The target is caltractin.

Target sequence: MAVCCREAFDLFDTDGSGTIDIRELKVAMRALGFEPKKEEIRKLMTDLDKDGSGVMDYEEFLSVMTSKMGERDSREEILKAFRLFDDDETGKISLKNLKRVAKELGENITDEELQEMIDEADRDGDGEVSEEEFFRIMKKTTLF

Starting minibinder sequence: QPPLIWMMLLLRLLFRELIKSIDDEEEKEKLKKEFEEVRKKSPGSISKQVLLYAKILAQQKNPKFRYLYVRIQLFFKNQ

This is the structural model for those sequences.
């Protein structure tokens, strides 16, 4: 869960005090692959510096990073991923789409395994994966 | 495991898109070889493949790939 966040925090906690300067937040977020906007950074720094200390501990840092990892703005990225699977632009990911993807990538995935992928994601039972169903499965994987 | 297969296929598709964006043919071929070696090193382990693919992508200095790698590590930590 927090291993990569711990390593990122430790890089900025150079004196081993268990705290880092909140002004390092932008750099720390970028090291973990985020590109926060200036408004986002300012709001986060204000929320973190309630006591005026100018530092944050690991729990506060983890809380911020966990929130950003679950941010709803990632929906656009999930839709881009969806379009990679829905290569015929039907609006749904079908078994046909998955078979084509696996074949093009040279993956040795059985038809049964591909059907299981659809069955797990398909809540309404239409045999295909909608954008909302794809969103749900992507959240299960924590990729987005 | 269906979530692992979704993750593996997505990483493979993201790699294919990354390759399209690279102009330097030597860099392209180096990355293609690294990606192909993953299947040779881990032919029966989708989870190992997922981690290795994500690691290669994260080395490309695109912040989104580093973020993706962190999330994948968290996924396996929580199993």
């Amino acid at each position: 869960m927090a291993v990569c966040c711990r390593e990122a925090f430790d890089l900025f906690d150079t004196d081993g005090s268990g705290t880092i300067d909140i002004r390092e937040l932008k750099v720390a977020m970028r090291a973990l692959g985020f590109e926060p906007k200036k408004e986002e950074i300012r709001k986060l720094m204000t929320d973190l510096d309630k006591d005026g200390s100018g530092v944050m501990d690991y729990e506060e840092f983890l809380s911020v990073m966990t929130s950003k990892m679950g941010e709803r703005d990632s929906r656009e990225e999930i839709l881009k991923a969806f379009r990679l699977f829905d290569d015929d632009e039907t609006g749904k990911i079908s078994l046909k789409n998955l078979k084509r993807v696996a074949k093009e990538l040279g993956e040795n995935i059985t038809d049964e395994e591909l059907q299981e992928m659809i069955d797990e994601a398909d809540r309404d039972g239409d045999g295909e994966v909608s954008e909302e169903e794809f969103f749900r499965i992507m959240k299960k994987t924590t990729l987005f | 495991q269906p979530p692992l297969i979704w993750m593996m296929l997505l990483l493979r598709l993201l790699f294919r898109e990354l390759i399209k964006s690279i102009d330097d043919e030597e860099e392209k071929e180096k990355l293609k070889k690294e990606f192909e070696e993953v299947r040779k090193k881990s032919p029966g382990s989708i989870s190992k493949q997922v981690l290795l693919y994500a690691k290669i992508l994260a080395q490309q200095k695109n912040p989104k790939f580093r973020y993706l790698y962190v999330r994948i590590q968290l996924f396996f930590k929580n199993q």

Every structure here was modelled and every binding outcome predicted from the modelled interface, not measured.

## Mutant 1: positions 17 and 75

Aspartate in place of Glu17, with methionine in place of Phe75, was predicted to be neutral. Glu17 had rested against the target's Leu84, and Phe75 against its Thr141, whereas the replacements only grazed these partners. Loosening the contacts apparently cost little. The starting sequence remained the working design.

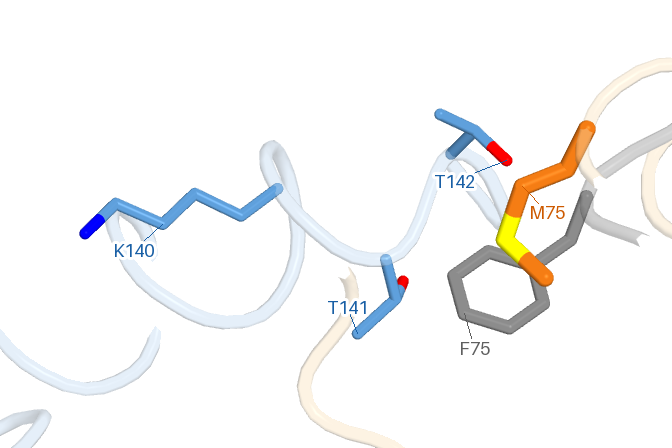
Methionine in place of Phe75, with the old side chain gray, the new one orange, and target residues Lys140, Thr141 and Thr142 blue. Here and below, any dashes link polar atoms that lie close in one sampled model; the text follows the consensus of the predictions, so the two can differ.

## Mutant 2: position 67

Threonine in place of Tyr67, in the binder's fourth helix, left predicted binding about the same. The tyrosine had lain against target Phe34 and Met69, while the shorter threonine found no lasting partner, suggesting that the ring was dispensable.

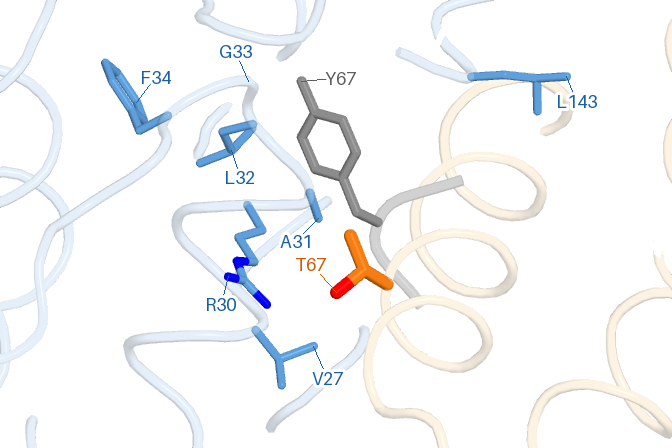
Threonine in place of Tyr67, with target residues including Leu32, Gly33 and Phe34.

## Mutant 3: positions 64 and 71

Arginine in place of Lys64 and proline in place of Arg71 were predicted to be tolerated, without gain. Position 64 lost its salt bridge to target Glu77. Arg71 had hydrogen-bonded to the target backbone at Met69, Thr142 and Phe144, whereas proline touched Met138. The binder also adopted a different pose, so the result said little about what those bonds were worth in the original one.

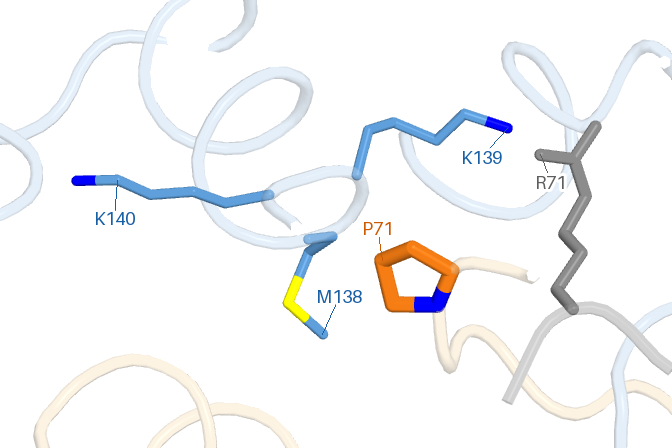
Proline in place of Arg71 near target Met138, Lys139 and Lys140, with the old binder laid onto the new pose.

## Mutant 4: position 68

Methionine in place of Leu68 was predicted to boost binding. From the fourth helix, leucine had touched target Leu143, and methionine reached Phe144 as well. Its longer, flexible side chain probably fitted the target's hydrophobic tail better. Nearby, binder Arg71 gained a hydrogen bond to the backbone of target Leu143. This mutant became the working design.

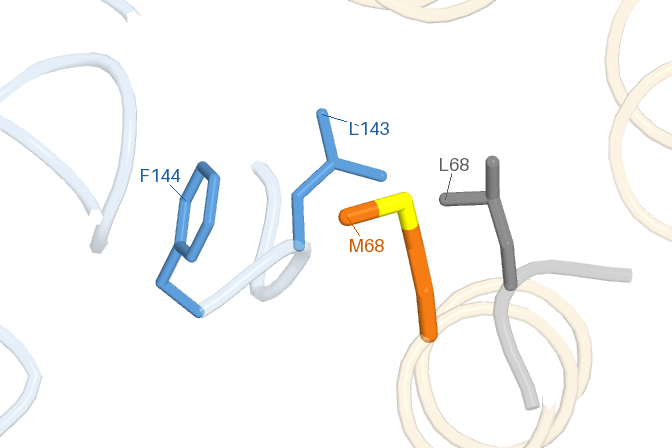
Methionine in place of Leu68, beside target Leu143 and Phe144.

## Mutant 5: position 13

With arginine in place of Leu13, predicted binding was much weaker. This first-helix leucine had nestled among target Leu84, Phe85, Val101 and Leu105. Arginine hydrogen-bonded to the Leu84 backbone and formed a salt bridge with target Glu104, but lost Phe85 and Leu105. The new polar bonds apparently could not repay the cost of putting a charge in a hydrophobic site.

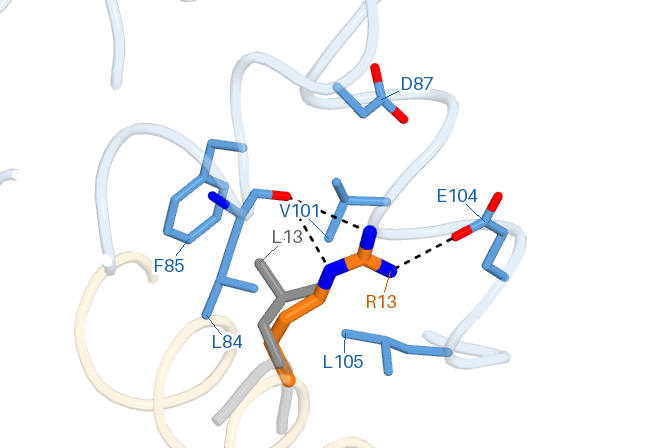
Arginine in place of Leu13, among target Leu84, Phe85, Val101, Glu104 and Leu105.

## Mutant 6: positions 3 and 39

Glutamate in place of Pro3, together with lysine in place of Arg39, came out ahead in the prediction. Proline had leaned on target Glu120. Glutamate stayed near that like charge but added contact with target Thr141 and a salt bridge to Lys140. In the second helix, Lys39 preserved the salt bridge to target Glu107 while losing arginine's hydrogen bond to the Gly106 backbone. The new charge pair may have helped, though neither mutation was tested alone. Both entered the working design.

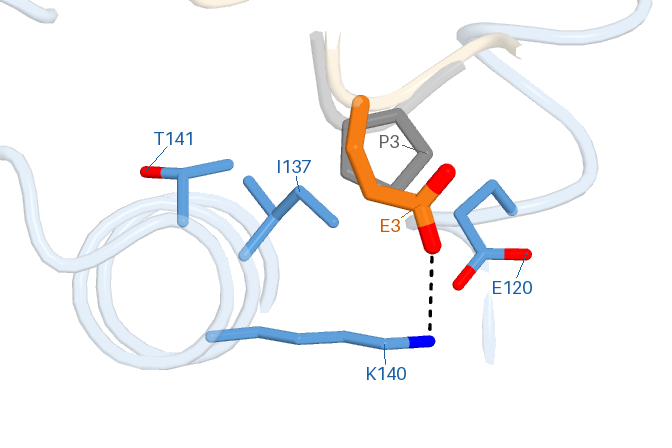
Glutamate in place of Pro3, with target Glu120, Ile137, Lys140 and Thr141.

## Mutant 7: positions 5 and 17

Leucine in place of Ile5 and glutamine in place of Glu17 were predicted to be neutral and were not kept. Leucine retained contact with target Ile109 and Met117 but not Glu113, and glutamine still met target Leu84. These conservative changes largely preserved the local packing.

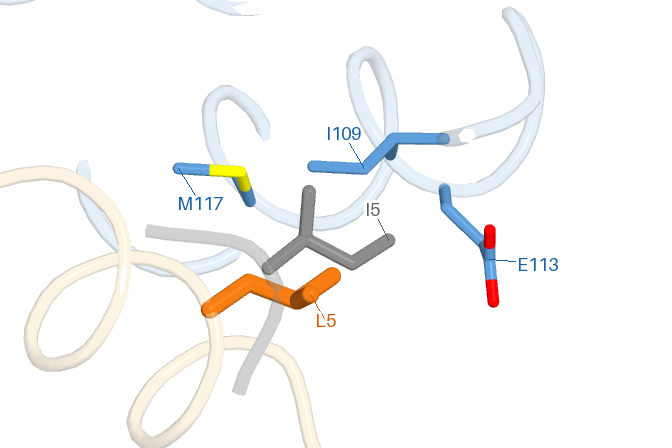
Leucine in place of Ile5, beside target Ile109, Glu113 and Met117.

## Mutant 8: position 26

Predicted binding hardly changed with lysine in place of Glu26. Neither side chain at this second-helix position made persistent contact with the target, which probably explains why even a charge reversal mattered little.

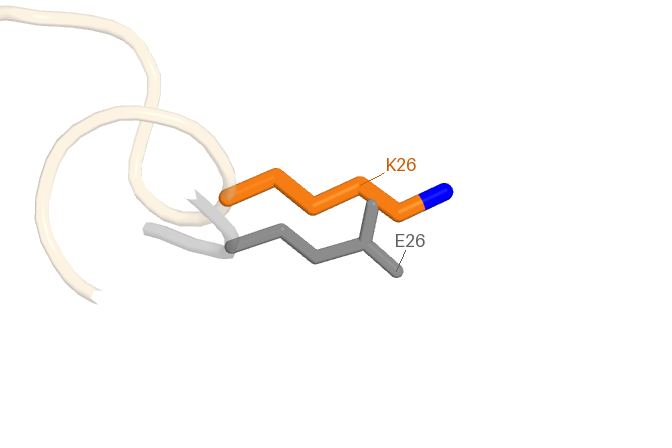
Lysine in place of Glu26, with no target residue close enough to draw.

## Mutant 9: positions 9 and 13

Glutamate in place of Leu9, combined with methionine in place of Leu13, was predicted to be severely damaging. Leu9 had sat against target Phe85, Ile109 and Met117. Glutamate lost Met117 and brought a negative charge close to target Glu107, while methionine at position 13 gave up contact with Phe85. Charge burial, repulsion and poorer packing could all have contributed.

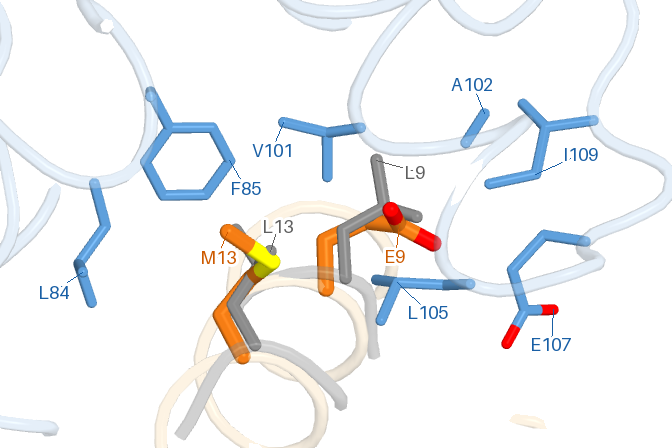
Glutamate in place of Leu9 and methionine in place of Leu13, with target residues including Phe85, Leu105, Glu107 and Ile109.

## Mutant 10: positions 10 and 67

Alanine in place of Leu10 and phenylalanine in place of Tyr67 came out level with the working design in the prediction. Alanine still touched target Phe85 but no longer reached Ala81, Leu143 or Phe144. Phenylalanine kept target Met69 and added Cys5. Either position 10 did not need leucine's bulk, or gains elsewhere offset its loss.

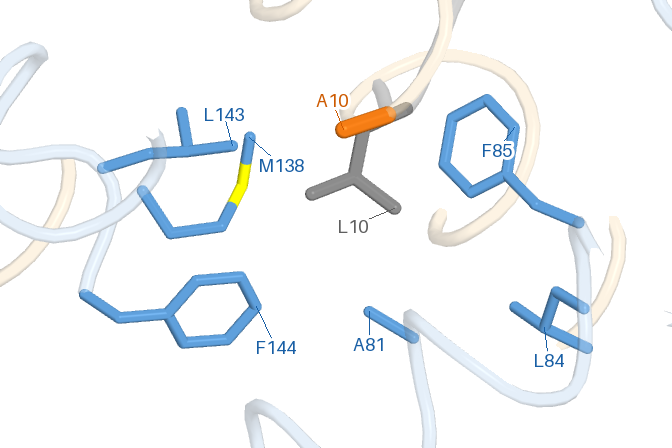
Alanine in place of Leu10, with target residues including Ala81, Phe85, Leu143 and Phe144.

## Mutant 11: positions 5 and 10

Lysine in place of Ile5 and valine in place of Leu10 were predicted to be beneficial. Lysine lost target Ile109, stayed against Met117 and formed a salt bridge with Glu113. A hydrocarbon stem with a charged tip can suit such a border between greasy and acidic surfaces. Valine exchanged target Ala81 for Met138 while keeping Phe85, Leu143 and Phe144. The gain could not be assigned to either mutation, and both joined the working design.

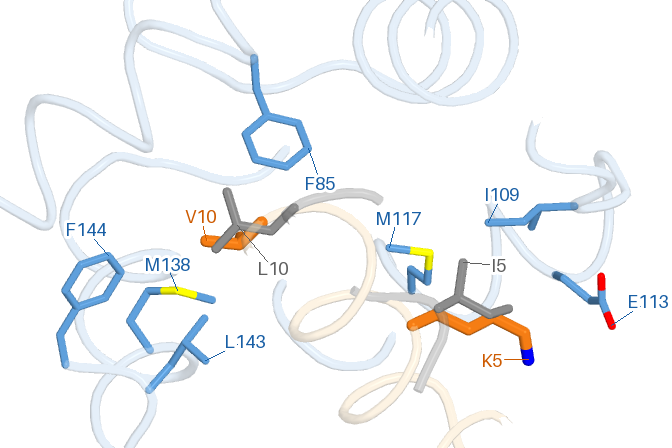
Valine in place of Leu10 and lysine in place of Ile5, with target residues including Phe85, Glu113, Met117 and Met138.

## Mutant 12: positions 5 and 13

Phenylalanine in place of Lys5, with glycine in place of Leu13, was predicted to diminish binding. Phenylalanine regained target Ile109 but forfeited the Glu113 salt bridge. Glycine lost target Phe85 and Val101 and only skimmed Leu84 and Leu105. Having no side chain, it probably left a hollow, and it can also destabilize a helix, although the lost salt bridge may have shared the blame.

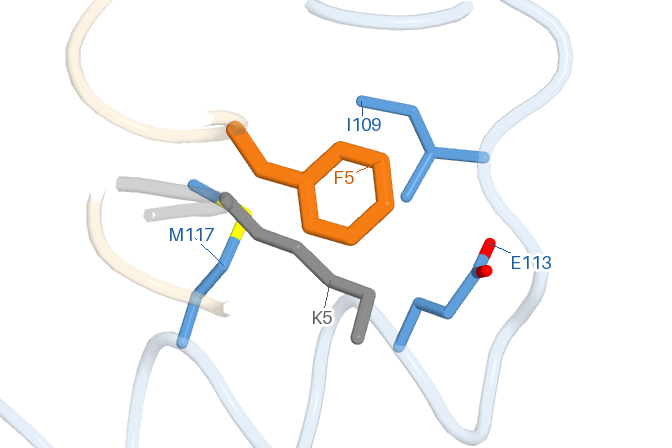
Phenylalanine in place of Lys5, beside target Ile109, Glu113 and Met117.

## Mutant 13: position 53

Aspartate in place of Tyr53 was predicted to be tolerated but offered no advantage. The third-helix tyrosine had only brushed target Glu107, and aspartate made no stable contact. Binder Arg12 also lost its hydrogen bond to the backbone of target Leu105, at no evident cost.

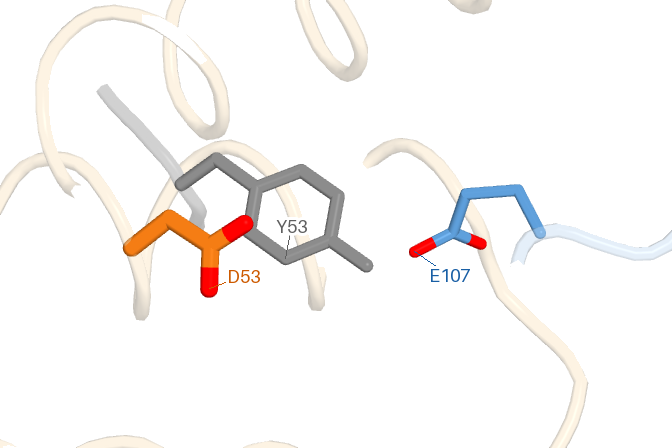
Aspartate in place of Tyr53, with target Glu107.

## Mutant 14: positions 7 and 58

Glutamate in place of Met7 and isoleucine in place of Ala58 came out far behind in the prediction. Like methionine, glutamate lay against target Thr141 and Leu143, and it added hydrogen bonds to Thr142. Position 58, in the third helix, lost a faint contact with target Met1, and binder Lys39 lost its salt bridge to target Glu107. Stripping water from a carboxylate beside Leu143 may have been costly, or the bulkier isoleucine may have disturbed the binder's fold.

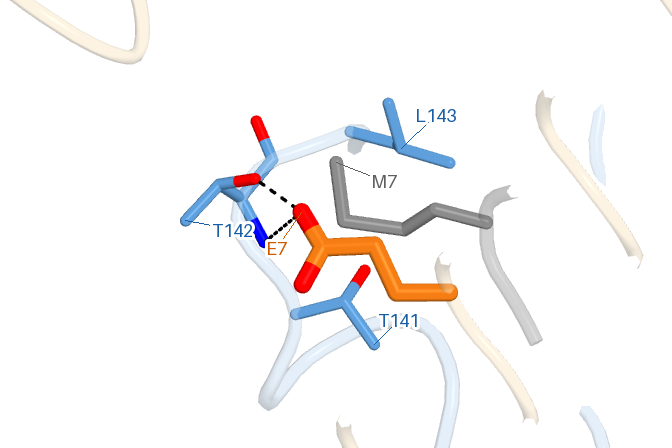
Glutamate in place of Met7, beside target Thr141, Thr142 and Leu143.

## Mutant 15: positions 70 and 77

Isoleucine in place of Val70 and valine in place of Lys77 made no appreciable difference to predicted binding. Position 70 traded target Cys5 for Leu32, Phe34 and Met69, while position 77, previously without a regular partner, just reached target Leu62. Extra hydrophobic contact along this part of the fourth helix seemed to bring little.

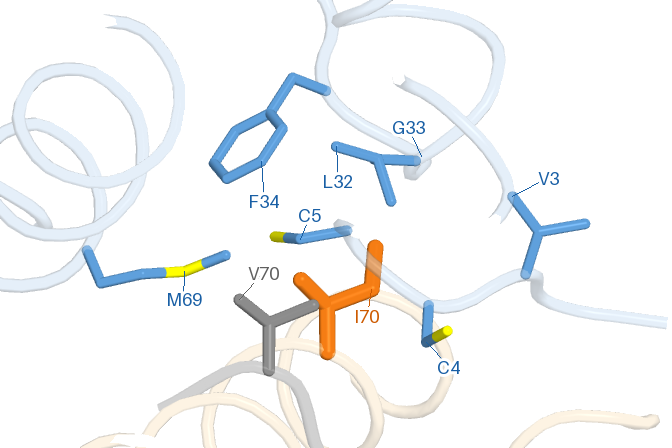
Isoleucine in place of Val70, with target residues including Cys5, Leu32, Phe34 and Met69.

## Mutant 16: positions 2 and 74

With arginine in place of Pro2 and aspartate in place of Leu74, predicted binding was weaker. Arginine kept proline's contacts with target Glu116, Met117 and Glu120 and added a salt bridge to Glu120. Aspartate lost leucine's hold on target Leu62 and Thr66. That loss may have outweighed the new charge pair, though removing proline from the start of the first helix could also have mattered.

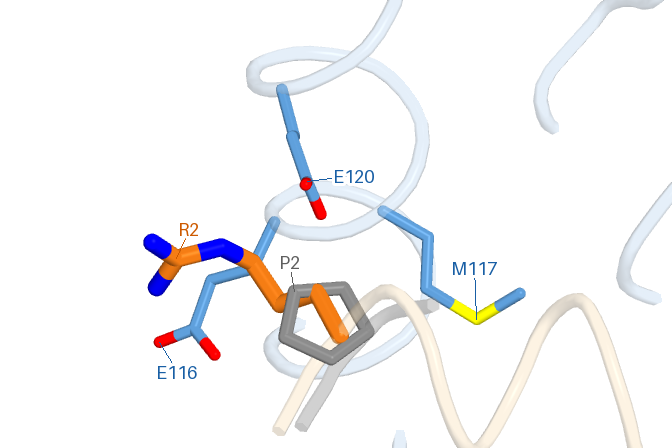
Arginine in place of Pro2, beside target Glu116, Met117 and Glu120.

## Mutant 17: position 9

Lysine in place of Leu9 was predicted to be strongly deleterious. It kept target Phe85 and Met117 and formed a salt bridge with Glu107, but lost Ile109. Binder residues Pro2, Lys5 and Met8 also shed contacts. Taken with the earlier glutamate at this position, this single mutation suggested that the hydrophobic site accommodated either charge poorly.

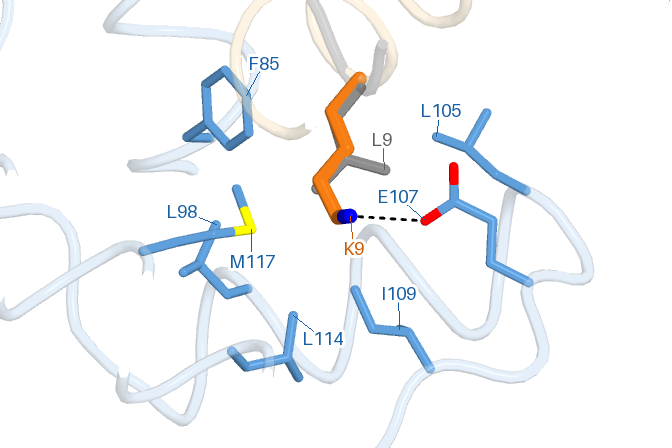
Lysine in place of Leu9, with target residues including Phe85, Glu107, Ile109 and Met117.

## Mutant 18: positions 66 and 67

Glutamine in place of Arg66 and phenylalanine in place of Tyr67 were predicted to be neutral. Position 66 left target Met1 for glancing contacts with Cys4 and Ala31. Phenylalanine, which lacks tyrosine's hydroxyl, lost the hydrogen bond to the backbone of target Leu32 but kept Met69 and added Phe34. This region again appeared permissive.

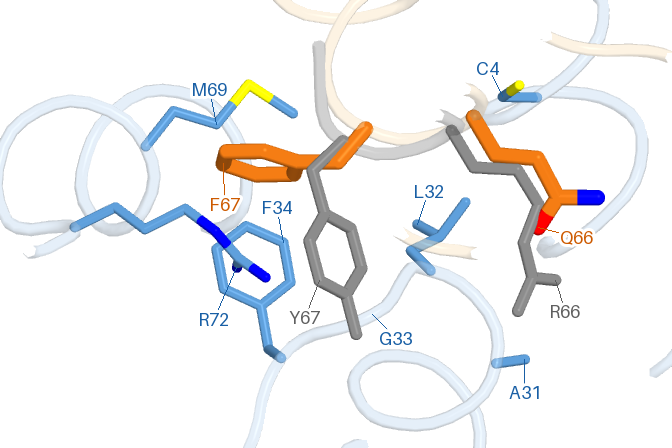
Phenylalanine in place of Tyr67 and glutamine in place of Arg66, with target residues including Cys4, Leu32, Phe34 and Met69.

## Mutant 19: positions 7 and 67

Valine in place of Met7, paired with phenylalanine in place of Tyr67, came out behind in the prediction. Valine still touched target Thr141 and Leu143, but position 67 lost its contacts with target Leu32 and Met69, and binder Leu9 parted from target Met117. Phe67 had appeared in neutral mutants, so suspicion fell on valine, which is shorter than methionine and less suited to helices. The contacts alone did not settle this.

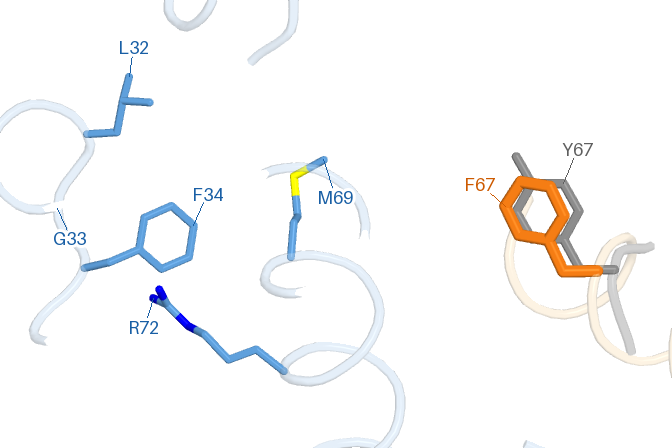
Phenylalanine in place of Tyr67, with target residues including Leu32, Phe34 and Met69.

## The final design

The best design overall was mutant 11, whose predicted binding was much stronger than that of the starting design. It carried glutamate in place of Pro3, lysine in place of Ile5, valine in place of Leu10, lysine in place of Arg39 and methionine in place of Leu68.

Final sequence: QPELKWMMLVLRLLFRELIKSIDDEEEKEKLKKEFEEVKKKSPGSISKQVLLYAKILAQQKNPKFRYMYVRIQLFFKNQ

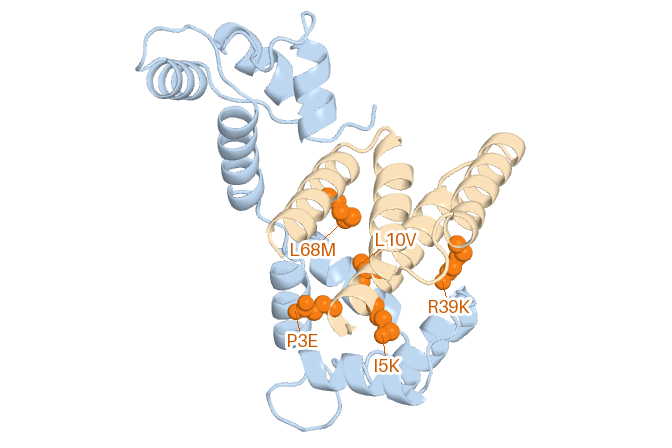
The final complex, with the target pale blue, the binder pale orange, and side chains that differ from the start as orange spheres.

## What caltractin wants from a binder

The predictions favored a hydrophobic face on the binder's first helix, with leucines at positions 9 and 13 against the target surface around Phe85. Binder Trp6 sat among target Phe85, Ile93, Leu98, Met117, Val129, Phe134 and Ile137 and looked like an anchor, although it was never mutated. Methionine remained the preferred residue at position 7, and position 10 accepted smaller nonpolar side chains. On the fourth helix, the predictions favored methionine at position 68, reaching target Leu143 and Phe144, and possibly a retained leucine at 74. Positions 66, 67 and 70 were more forgiving.

Charges were favored around the edge of this core, with binder Glu3 facing target Lys140, Lys5 facing Glu113, and Lys39 facing Glu107, though each arrived alongside another mutation. The predictions argued most clearly against charge at positions 9 and 13 and, from paired mutations only, against glycine at 13, glutamate or valine at 7, and aspartate at 74. Within the core, a new salt bridge did not make up for lost hydrophobic fit.